# Mutations at the interface of a nanobody and ribosomal protein eL33

The target is large ribosomal subunit protein eL33 from Ignisphaera aggregans: MSYVSSSTRGIIIGYRKSRARQYCNQVLVKLFTDPKNVARFIGANVVVKDFYNNIYRGRVVRVHSYRNCVVIARFKPNIPGQAIGLYVDLFKT

The starting binder is a nanobody of 114 residues: QVQLVESGGGLVQAGGSLRLSCAASGSDLSKKFMGWYRQAPGKQRELVAAINLFGSTEYADSVKGRFTLSRDNAKNTVYLQMNSLKPEDTAVYYCNVFGRDDYWGQGTQVTVSS

In silico complex, binder last:
Amino acid sequence: MSYVSSSTRGIIIGYRKSRARQYCNQVLVKLFTDPKNVARFIGANVVVKDFYNNIYRGRVVRVHSYRNCVVIARFKPNIPGQAIGLYVDLFKT
Amino acid sequence: QVQLVESGGGLVQAGGSLRLSCAASGSDLSKKFMGWYRQAPGKQRELVAAINLFGSTEYADSVKGRFTLSRDNAKNTVYLQMNSLKPEDTAVYYCNVFGRDDYWGQGTQVTVSS
Repeated sequence: MSYVSSSTRGIIIGYRKSRARQYCNQVLVKLFTDPKNVARFIGANVVVKDFYNNIYRGRVVRVHSYRNCVVIARFKPNIPGQAIGLYVDLFKT
Repeated sequence: QVQLVESGGGLVQAGGSLRLSCAASGSDLSKKFMGWYRQAPGKQRELVAAINLFGSTEYADSVKGRFTLSRDNAKNTVYLQMNSLKPEDTAVYYCNVFGRDDYWGQGTQVTVSS
């Protein structure tokens, strides 16, 4: 067990999509961290604040690209389309 | 076909300044996420600065207050103004367009001598 929390900033770059559908509760998040640290954020909390100070909370469910530092985060409730391009905080206790 | 061309690198003494440019062709940068990364020999590539679709910027802690990222949409170009340079800023600097697809420039060398 570690007392040191991992935290980083990131940015929402889009919704997760398949060929036939968009997953409205899952987004791609680019992490501003060292590529070797990306896996540390699986299961991390994700917090984003919009222009109106509404707070949305999600969780990292898996890594999308280790090389490009992109993860998939699931939000509850679904994050609005206006959140694309917002900076987020990620942390794991 | 998206091409990114970095320029403005070079040799500078500590405390000096450089301005890096990244000119794009084949893509409208005003609708893209942009960043500058750097990689020193034997080190992992690291984010230096990013700009979102709203023009808001984020910086690595090591460069905050010294580097400024800006965008000129009319010239389809982003800039990285680097002030108060330190020897630890020595690296190849890469322009990156990221999103669904990632595009990288060829890199420009910045060397800061003491």

The site lies mainly on the target's strands, where Ile11, Ile13, Gly85 and Tyr87 are accompanied by the charged Arg9 and Lys30. Loops contribute Phe32, Phe51 and Asn68. All structures and binding outcomes are computed predictions, not measurements. Residues are numbered sequentially along each chain, without an antibody numbering scheme. Each design is made from and compared with the working design, the best so far, which is initially the starting nanobody.

Design 1. Thr57Tyr/Glu58Lys alters CDR2, where Thr57 grazes the target's Tyr87, and Glu58 rests against that ring and forms a salt bridge with Arg9. The predicted outcome is a large decline in binding. No reliable pose emerges. Lysine may be repelled by Arg9, but its effect cannot be separated from the tyrosine's.

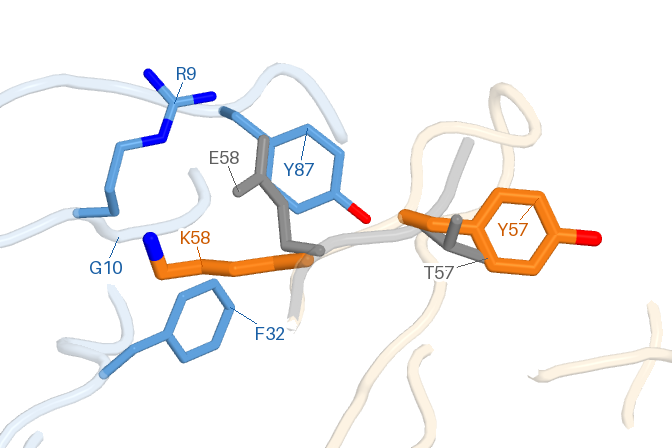
Thr57Tyr/Glu58Lys is overlaid on the earlier pose near target Arg9, Phe32 and Tyr87, with old side chains gray, new ones orange and target residues blue. Here and below, any dashes link polar atoms that lie close in one sampled model; a bond that most other predictions lack is treated as absent in the text.

Design 2. Asn96Gln lengthens a CDR3 residue that only brushes the target's Lys30. The change is predicted to be affinity-neutral. Glutamine stays just as marginal, suggesting that this position contributes little, although the binder's Gln44 gains contact with target Lys36.

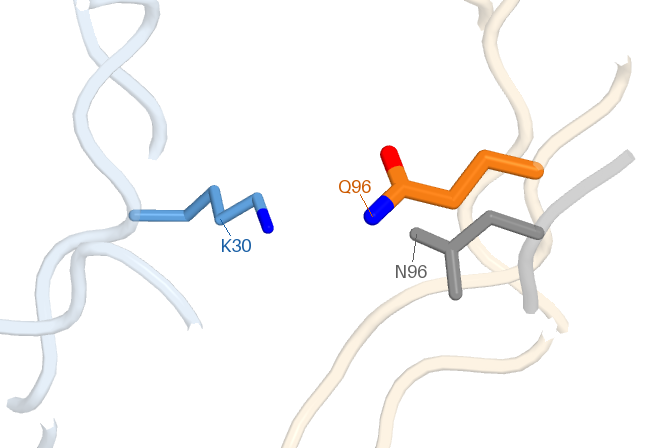
Asn96Gln is shown with target Lys30.

Design 3. Phe54Leu removes a CDR2 ring that lies against the target's Phe51 and Gly85. The mutation leaves predicted binding about as it is. Leucine makes no consistent contact, so the ring appears dispensable in this setting.

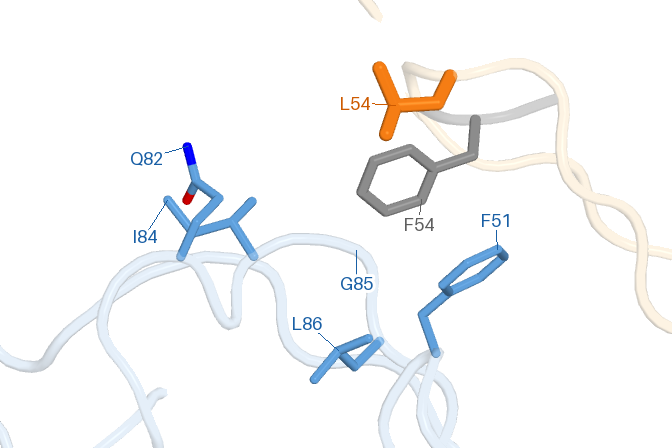
Phe54Leu is shown with target Phe51, Gly85 and Leu86.

Design 4. Phe33Trp enlarges the CDR1 side chain that covers the target's Ile11, Ile13 and Gly85. The variant shows greatly reduced binding in the prediction. Its placement is uncertain, and the double ring is probably too bulky for this patch.

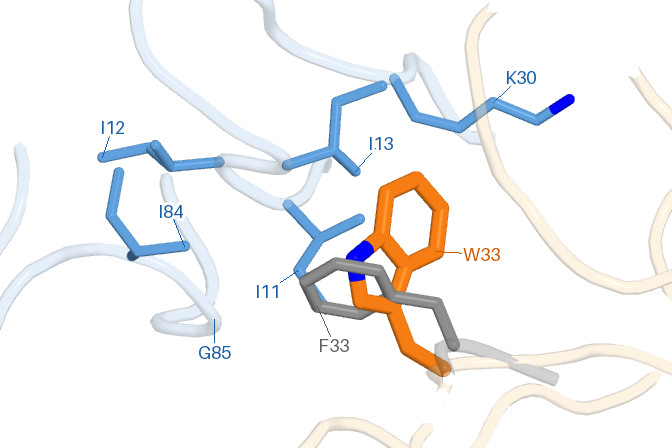
Phe33Trp is overlaid on the earlier pose near target Ile11, Ile13 and Gly85.

Design 5. Phe98Gly removes a CDR3 side chain that contacts the target's Ile11, Ile13 and Lys30. Predicted affinity sinks far below that of the working design. The complex has no dependable pose, plausibly because glycine both gives up nonpolar packing and loosens the loop.

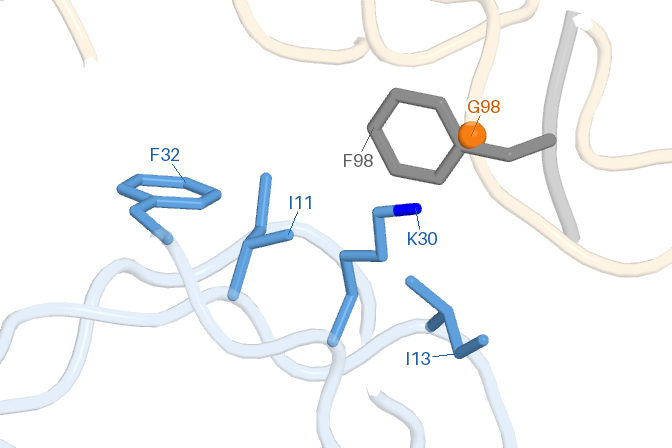
Phe98Gly is shown with target Ile11, Ile13, Lys30 and Phe32.

Design 6. Asp102Glu extends a CDR3 acid that forms a salt bridge with the target's Lys30 and a hydrogen bond with Asn68. It is predicted to bind about as well as the working design. Glutamate loses Asn68 but keeps the salt bridge, so charge may matter more here than length.

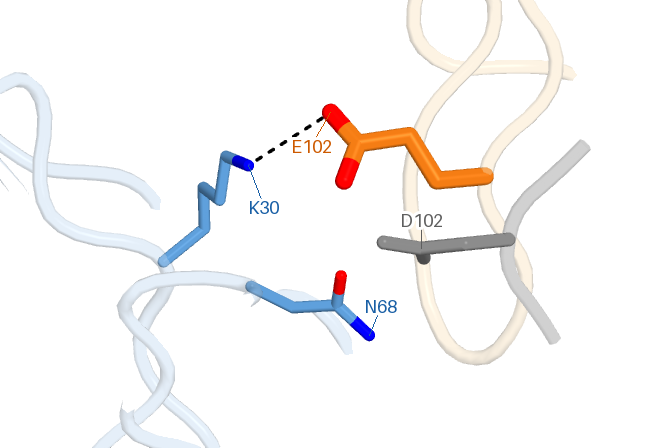
Asp102Glu is shown with target Lys30 and Asn68.

Design 7. Phe98Tyr adds a hydroxyl to the binder ring beside the target's Ile11, Ile13 and Lys30. The computed outcome is a decline in binding. No pose is well supported, and the longer, polar tip may be hard to accommodate on this largely nonpolar surface.

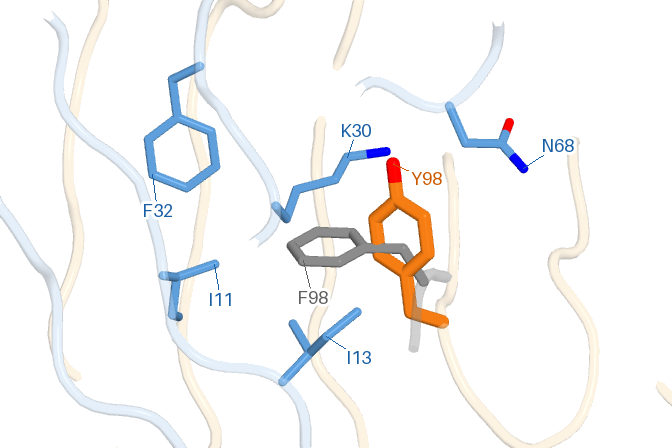
Phe98Tyr is overlaid on the earlier pose near target Ile11, Ile13 and Lys30.

Design 8. Asn52Ala shortens a CDR2 residue that hydrogen-bonds to the backbone of the target's Gly85, and also lies against Tyr87 with a backbone hydrogen bond to it. This is predicted to be an affinity-reducing change. The pose becomes uncertain, presumably because a methyl group cannot replace the amide's hydrogen bonding.

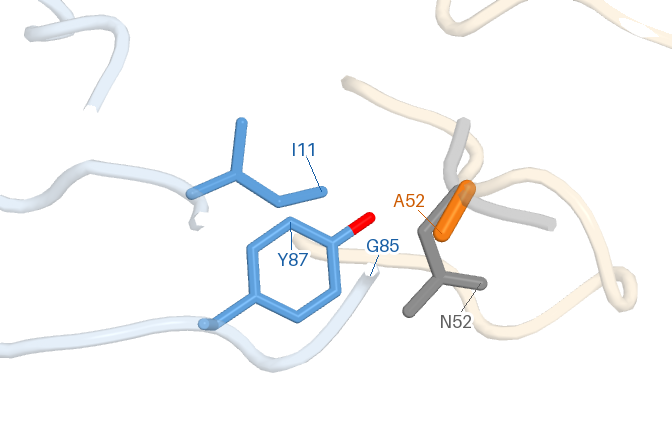
Asn52Ala is shown with target Ile11, Gly85 and Tyr87.

Design 9. Asn52Lys puts a long, positive side chain in place of the same amide beside the target's Gly85 and Tyr87. The mutation greatly weakens predicted binding. With no credible pose, one can only infer that lysine overshoots a backbone partner that asparagine reaches comfortably.

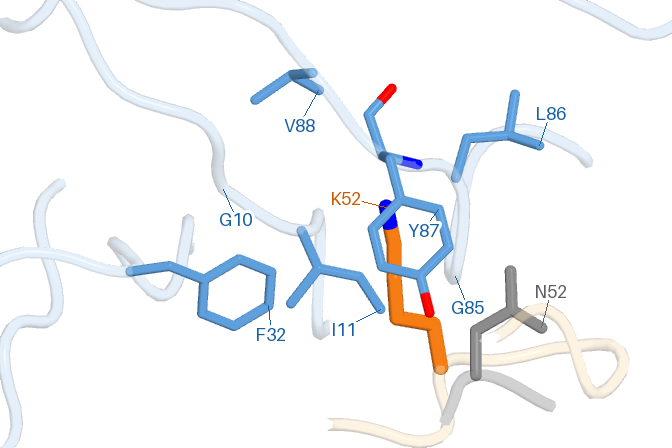
Asn52Lys is overlaid on the earlier pose near target Gly85, Leu86 and Tyr87.

Design 10. Ala50Gly removes a methyl group from CDR2, where alanine touches the target's Phe32 and makes a backbone hydrogen bond to Tyr87. The variant shows sharply reduced binding in the calculation. It finds no settled placement, perhaps because glycine leaves a cavity and makes the strand more flexible.

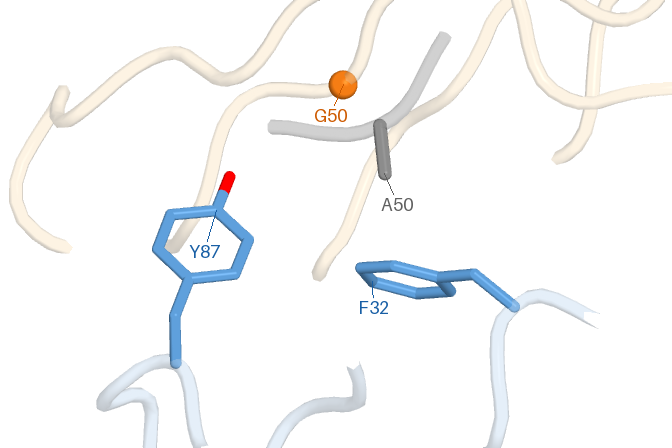
Ala50Gly is shown with target Phe32 and Tyr87.

Design 11. Arg100Lys exchanges a CDR3 residue that lies against the target's like-charged Lys17. Predicted affinity stays roughly level with the working design. Lysine has no lasting contact. Elsewhere, the binder's Asn52 gains packing on Gly85, while Ala50 loses Phe32 and Phe54 loses Phe51. These shifts may offset any relief from repulsion.

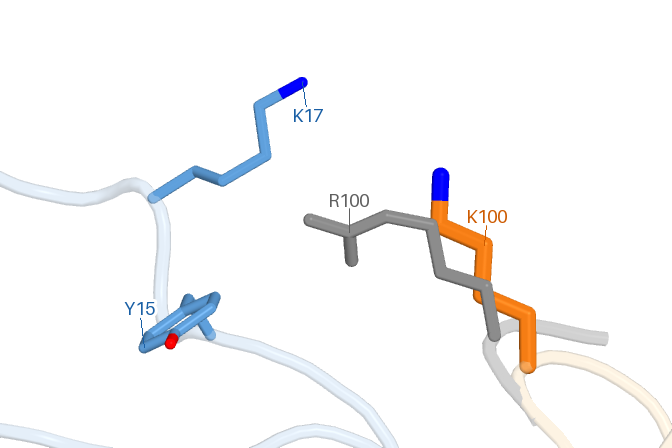
Arg100Lys is shown with target Tyr15 and Lys17.

Design 12. Phe54Met/Gly99Leu replaces the binder ring on target Phe51 and Gly85, together with a CDR3 glycine that skims Ile13. The variant is predicted to bind worse than the working design. Its pose is unresolved. Since Phe54Leu was tolerated in this background, crowding at position 99 is a plausible cause, though neither mutation is isolated.

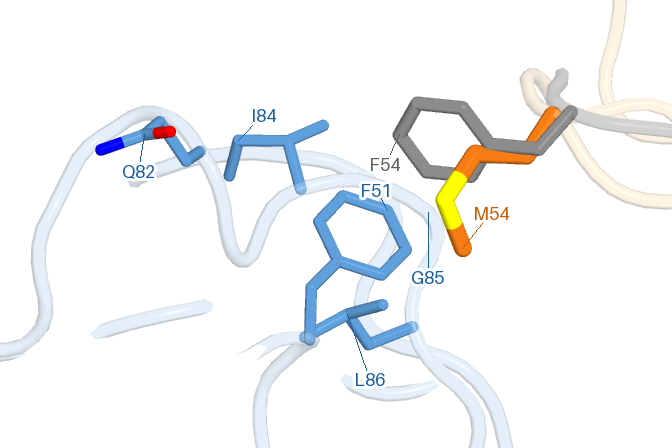
Phe54Met is overlaid on the earlier pose near target Phe51, Gly85 and Leu86.

Design 13. Asn52Arg replaces the binder's contact with target Gly85 and Tyr87 by a large guanidinium-bearing side chain. The predicted outcome is a steep decline in binding. Again there is no trustworthy pose. Together with alanine and lysine, this suggests that the position needs both compactness and hydrogen bonding.

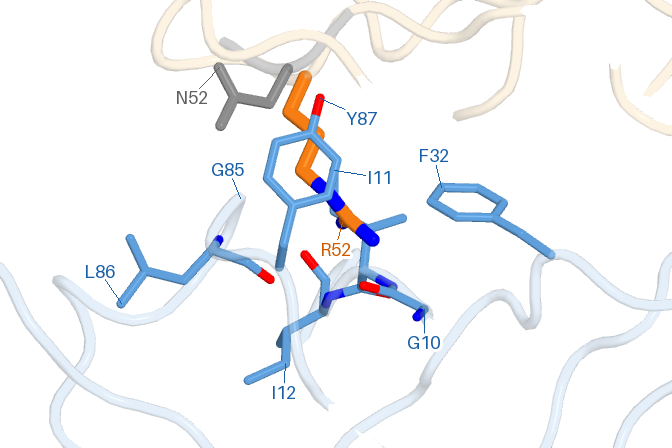
Asn52Arg is overlaid on the earlier pose near target Ile11, Gly85 and Tyr87.

Design 14. Ala50Phe introduces a ring where the binder's alanine meets target Phe32 and Tyr87. The change is computed to reduce affinity. The complex is not placed with confidence. Since glycine also fared poorly, the space seems suited to a methyl group and too tight for a ring.

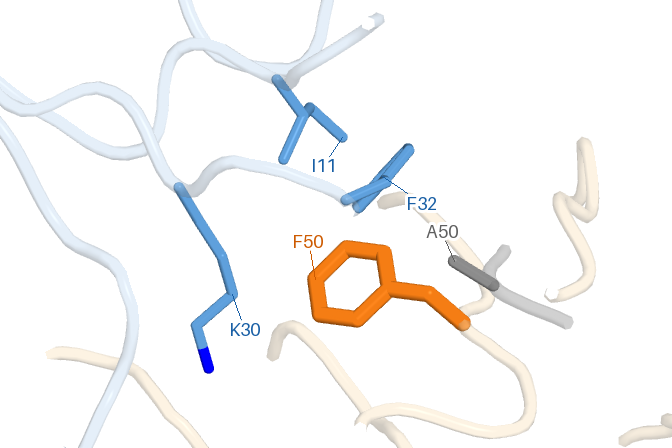
Ala50Phe is shown with target Ile11, Lys30 and Phe32.

Design 15. Glu58Leu replaces the binder acid that pairs with the target's Arg9 and rests on Tyr87. The mutation greatly strengthens predicted binding, and the variant becomes the working design. Leucine packs against Arg9, Phe32 and Tyr87, while the binder's Phe33 gains Ile84 and Phe54 loses Gly85. The aromatic rings and arginine's aliphatic stem probably form a nonpolar niche, where burying leucine is worth more than the salt bridge.

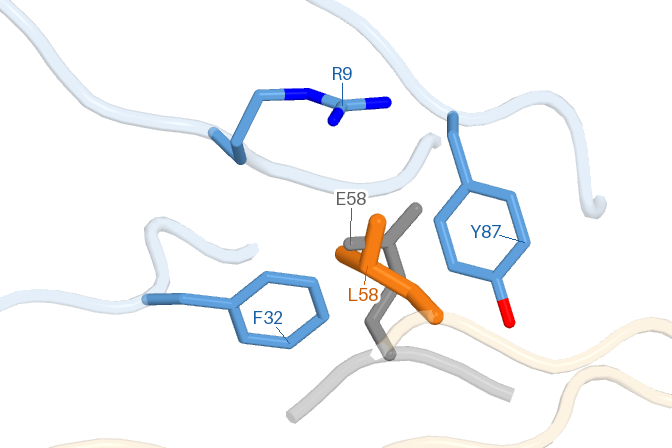
Glu58Leu is shown with target Arg9, Phe32 and Tyr87.

Design 16. Ser56Pro/Asp102Gln changes a CDR2 serine with a backbone hydrogen bond to target Tyr87, and the acid that pairs with Lys30 and touches Asn68. The variant shows much poorer predicted binding. Proline retains the backbone bond, and glutamine hydrogen-bonds to Lys30 and Asn68, but the salt bridge is gone. Either the lost charge or strain from proline could be responsible.

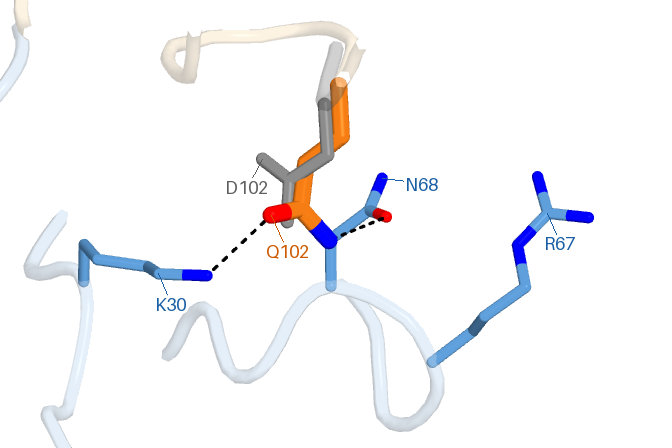
Asp102Gln is shown with target Lys30, Arg67 and Asn68.

Design 17. Phe33Asn puts a small amide in place of the binder ring now touching target Ile11, Ile13, Ile84 and Gly85. Predicted affinity rises above that of the working design, and the mutation is carried forward. Asparagine touches only Ile11. The binder's Leu53 reaches Ile84 and Phe54 regains Gly85, although Phe98 loses Ile13. Less bulk may let CDR2 settle closer, which would also fit the result with tryptophan.

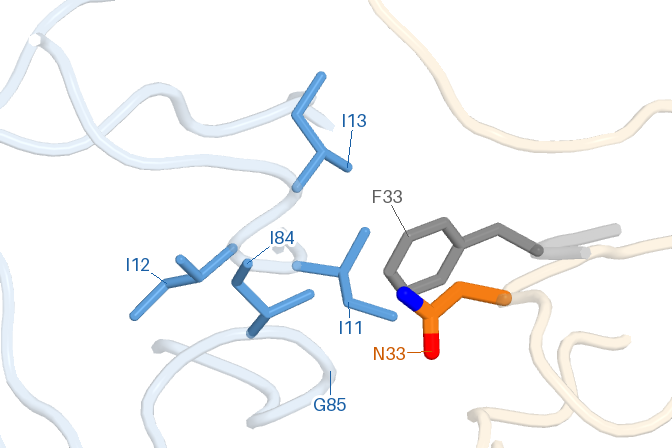
Phe33Asn is shown with target Ile11, Ile13, Ile84 and Gly85.

Design 18. Leu53Lys/Phe98Ile changes the binder leucine on target Ile84 and the ring now against Ile11, Lys30 and Phe32. The variant is predicted to bind better than the working design, and both mutations are kept. Lys53 hydrogen-bonds to the Ile84 backbone, and Ile98 retains Lys30 and Phe32. The binder's Phe54 gains Leu86, Gly99 makes a backbone hydrogen bond to Lys30, and Asp101 bonds to Asn68. Meanwhile, Asn52 loses its packing on Gly85 and Arg100 its bond to the Tyr15 backbone. A smaller nonpolar residue may help CDR3 seat itself, but neither mutation can be credited alone.

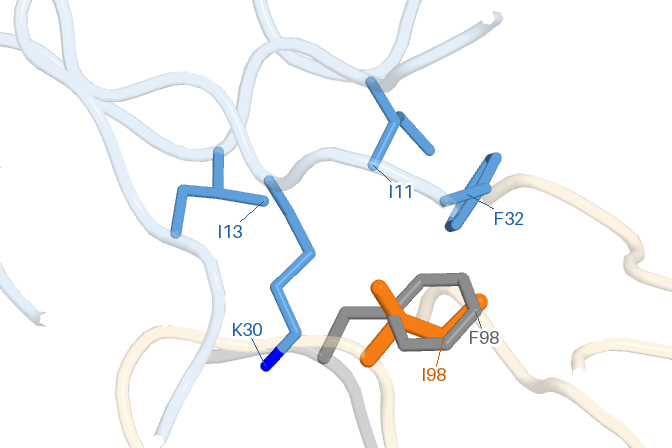
Phe98Ile is shown with target Ile11, Lys30 and Phe32.

Design 19. Phe54Leu is made in the new background, where the binder ring contacts target Phe51, Gly85 and Leu86. The predicted outcome is a decline in binding. Leucine keeps only a glancing contact with Leu86. The same mutation was neutral in design 3, so the ring seems to have gained importance as its surroundings changed.

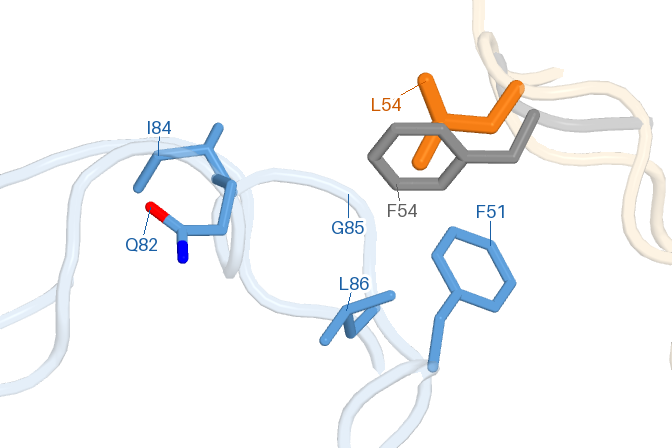
Phe54Leu is shown with target Phe51, Gly85 and Leu86.

The best overall is design 18, carrying Phe33Asn/Leu53Lys/Glu58Leu/Phe98Ile. It has a confidently modelled interface and is predicted to bind far better than the starting nanobody.

Its sequence is: QVQLVESGGGLVQAGGSLRLSCAASGSDLSKKNMGWYRQAPGKQRELVAAINKFGSTLYADSVKGRFTLSRDNAKNTVYLQMNSLKPEDTAVYYCNVIGRDDYWGQGTQVTVSS

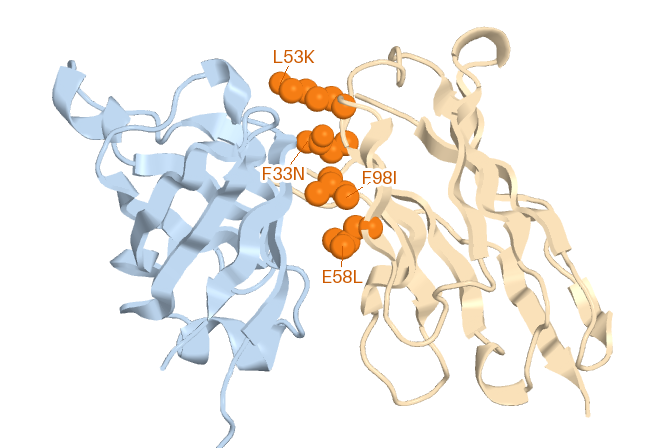
The final complex is shown with the target pale blue, the binder pale orange and the side chains that differ from the start as orange spheres.

The predictions favor an interface built on CDR2, with backbone hydrogen bonds from binder positions 50, 52 and 56 to the target's Tyr87. They favor alanine at 50, asparagine at 52 to meet the Gly85 backbone, and nonpolar leucine at 58 among Arg9, Phe32 and Tyr87. Once the other mutations are present, phenylalanine is preferred at 54, against Phe51 and Leu86. In CDR1, the smaller asparagine suits position 33 beside Ile11. In CDR3, position 98 appears to need a nonpolar side chain against Lys30 and Phe32, with isoleucine supported only alongside Lys53, and either acid at 102 can pair with Lys30. The predictions disfavor tryptophan at 33, glycine or phenylalanine at 50, alanine or long positive side chains at 52, and glycine or tyrosine at 98.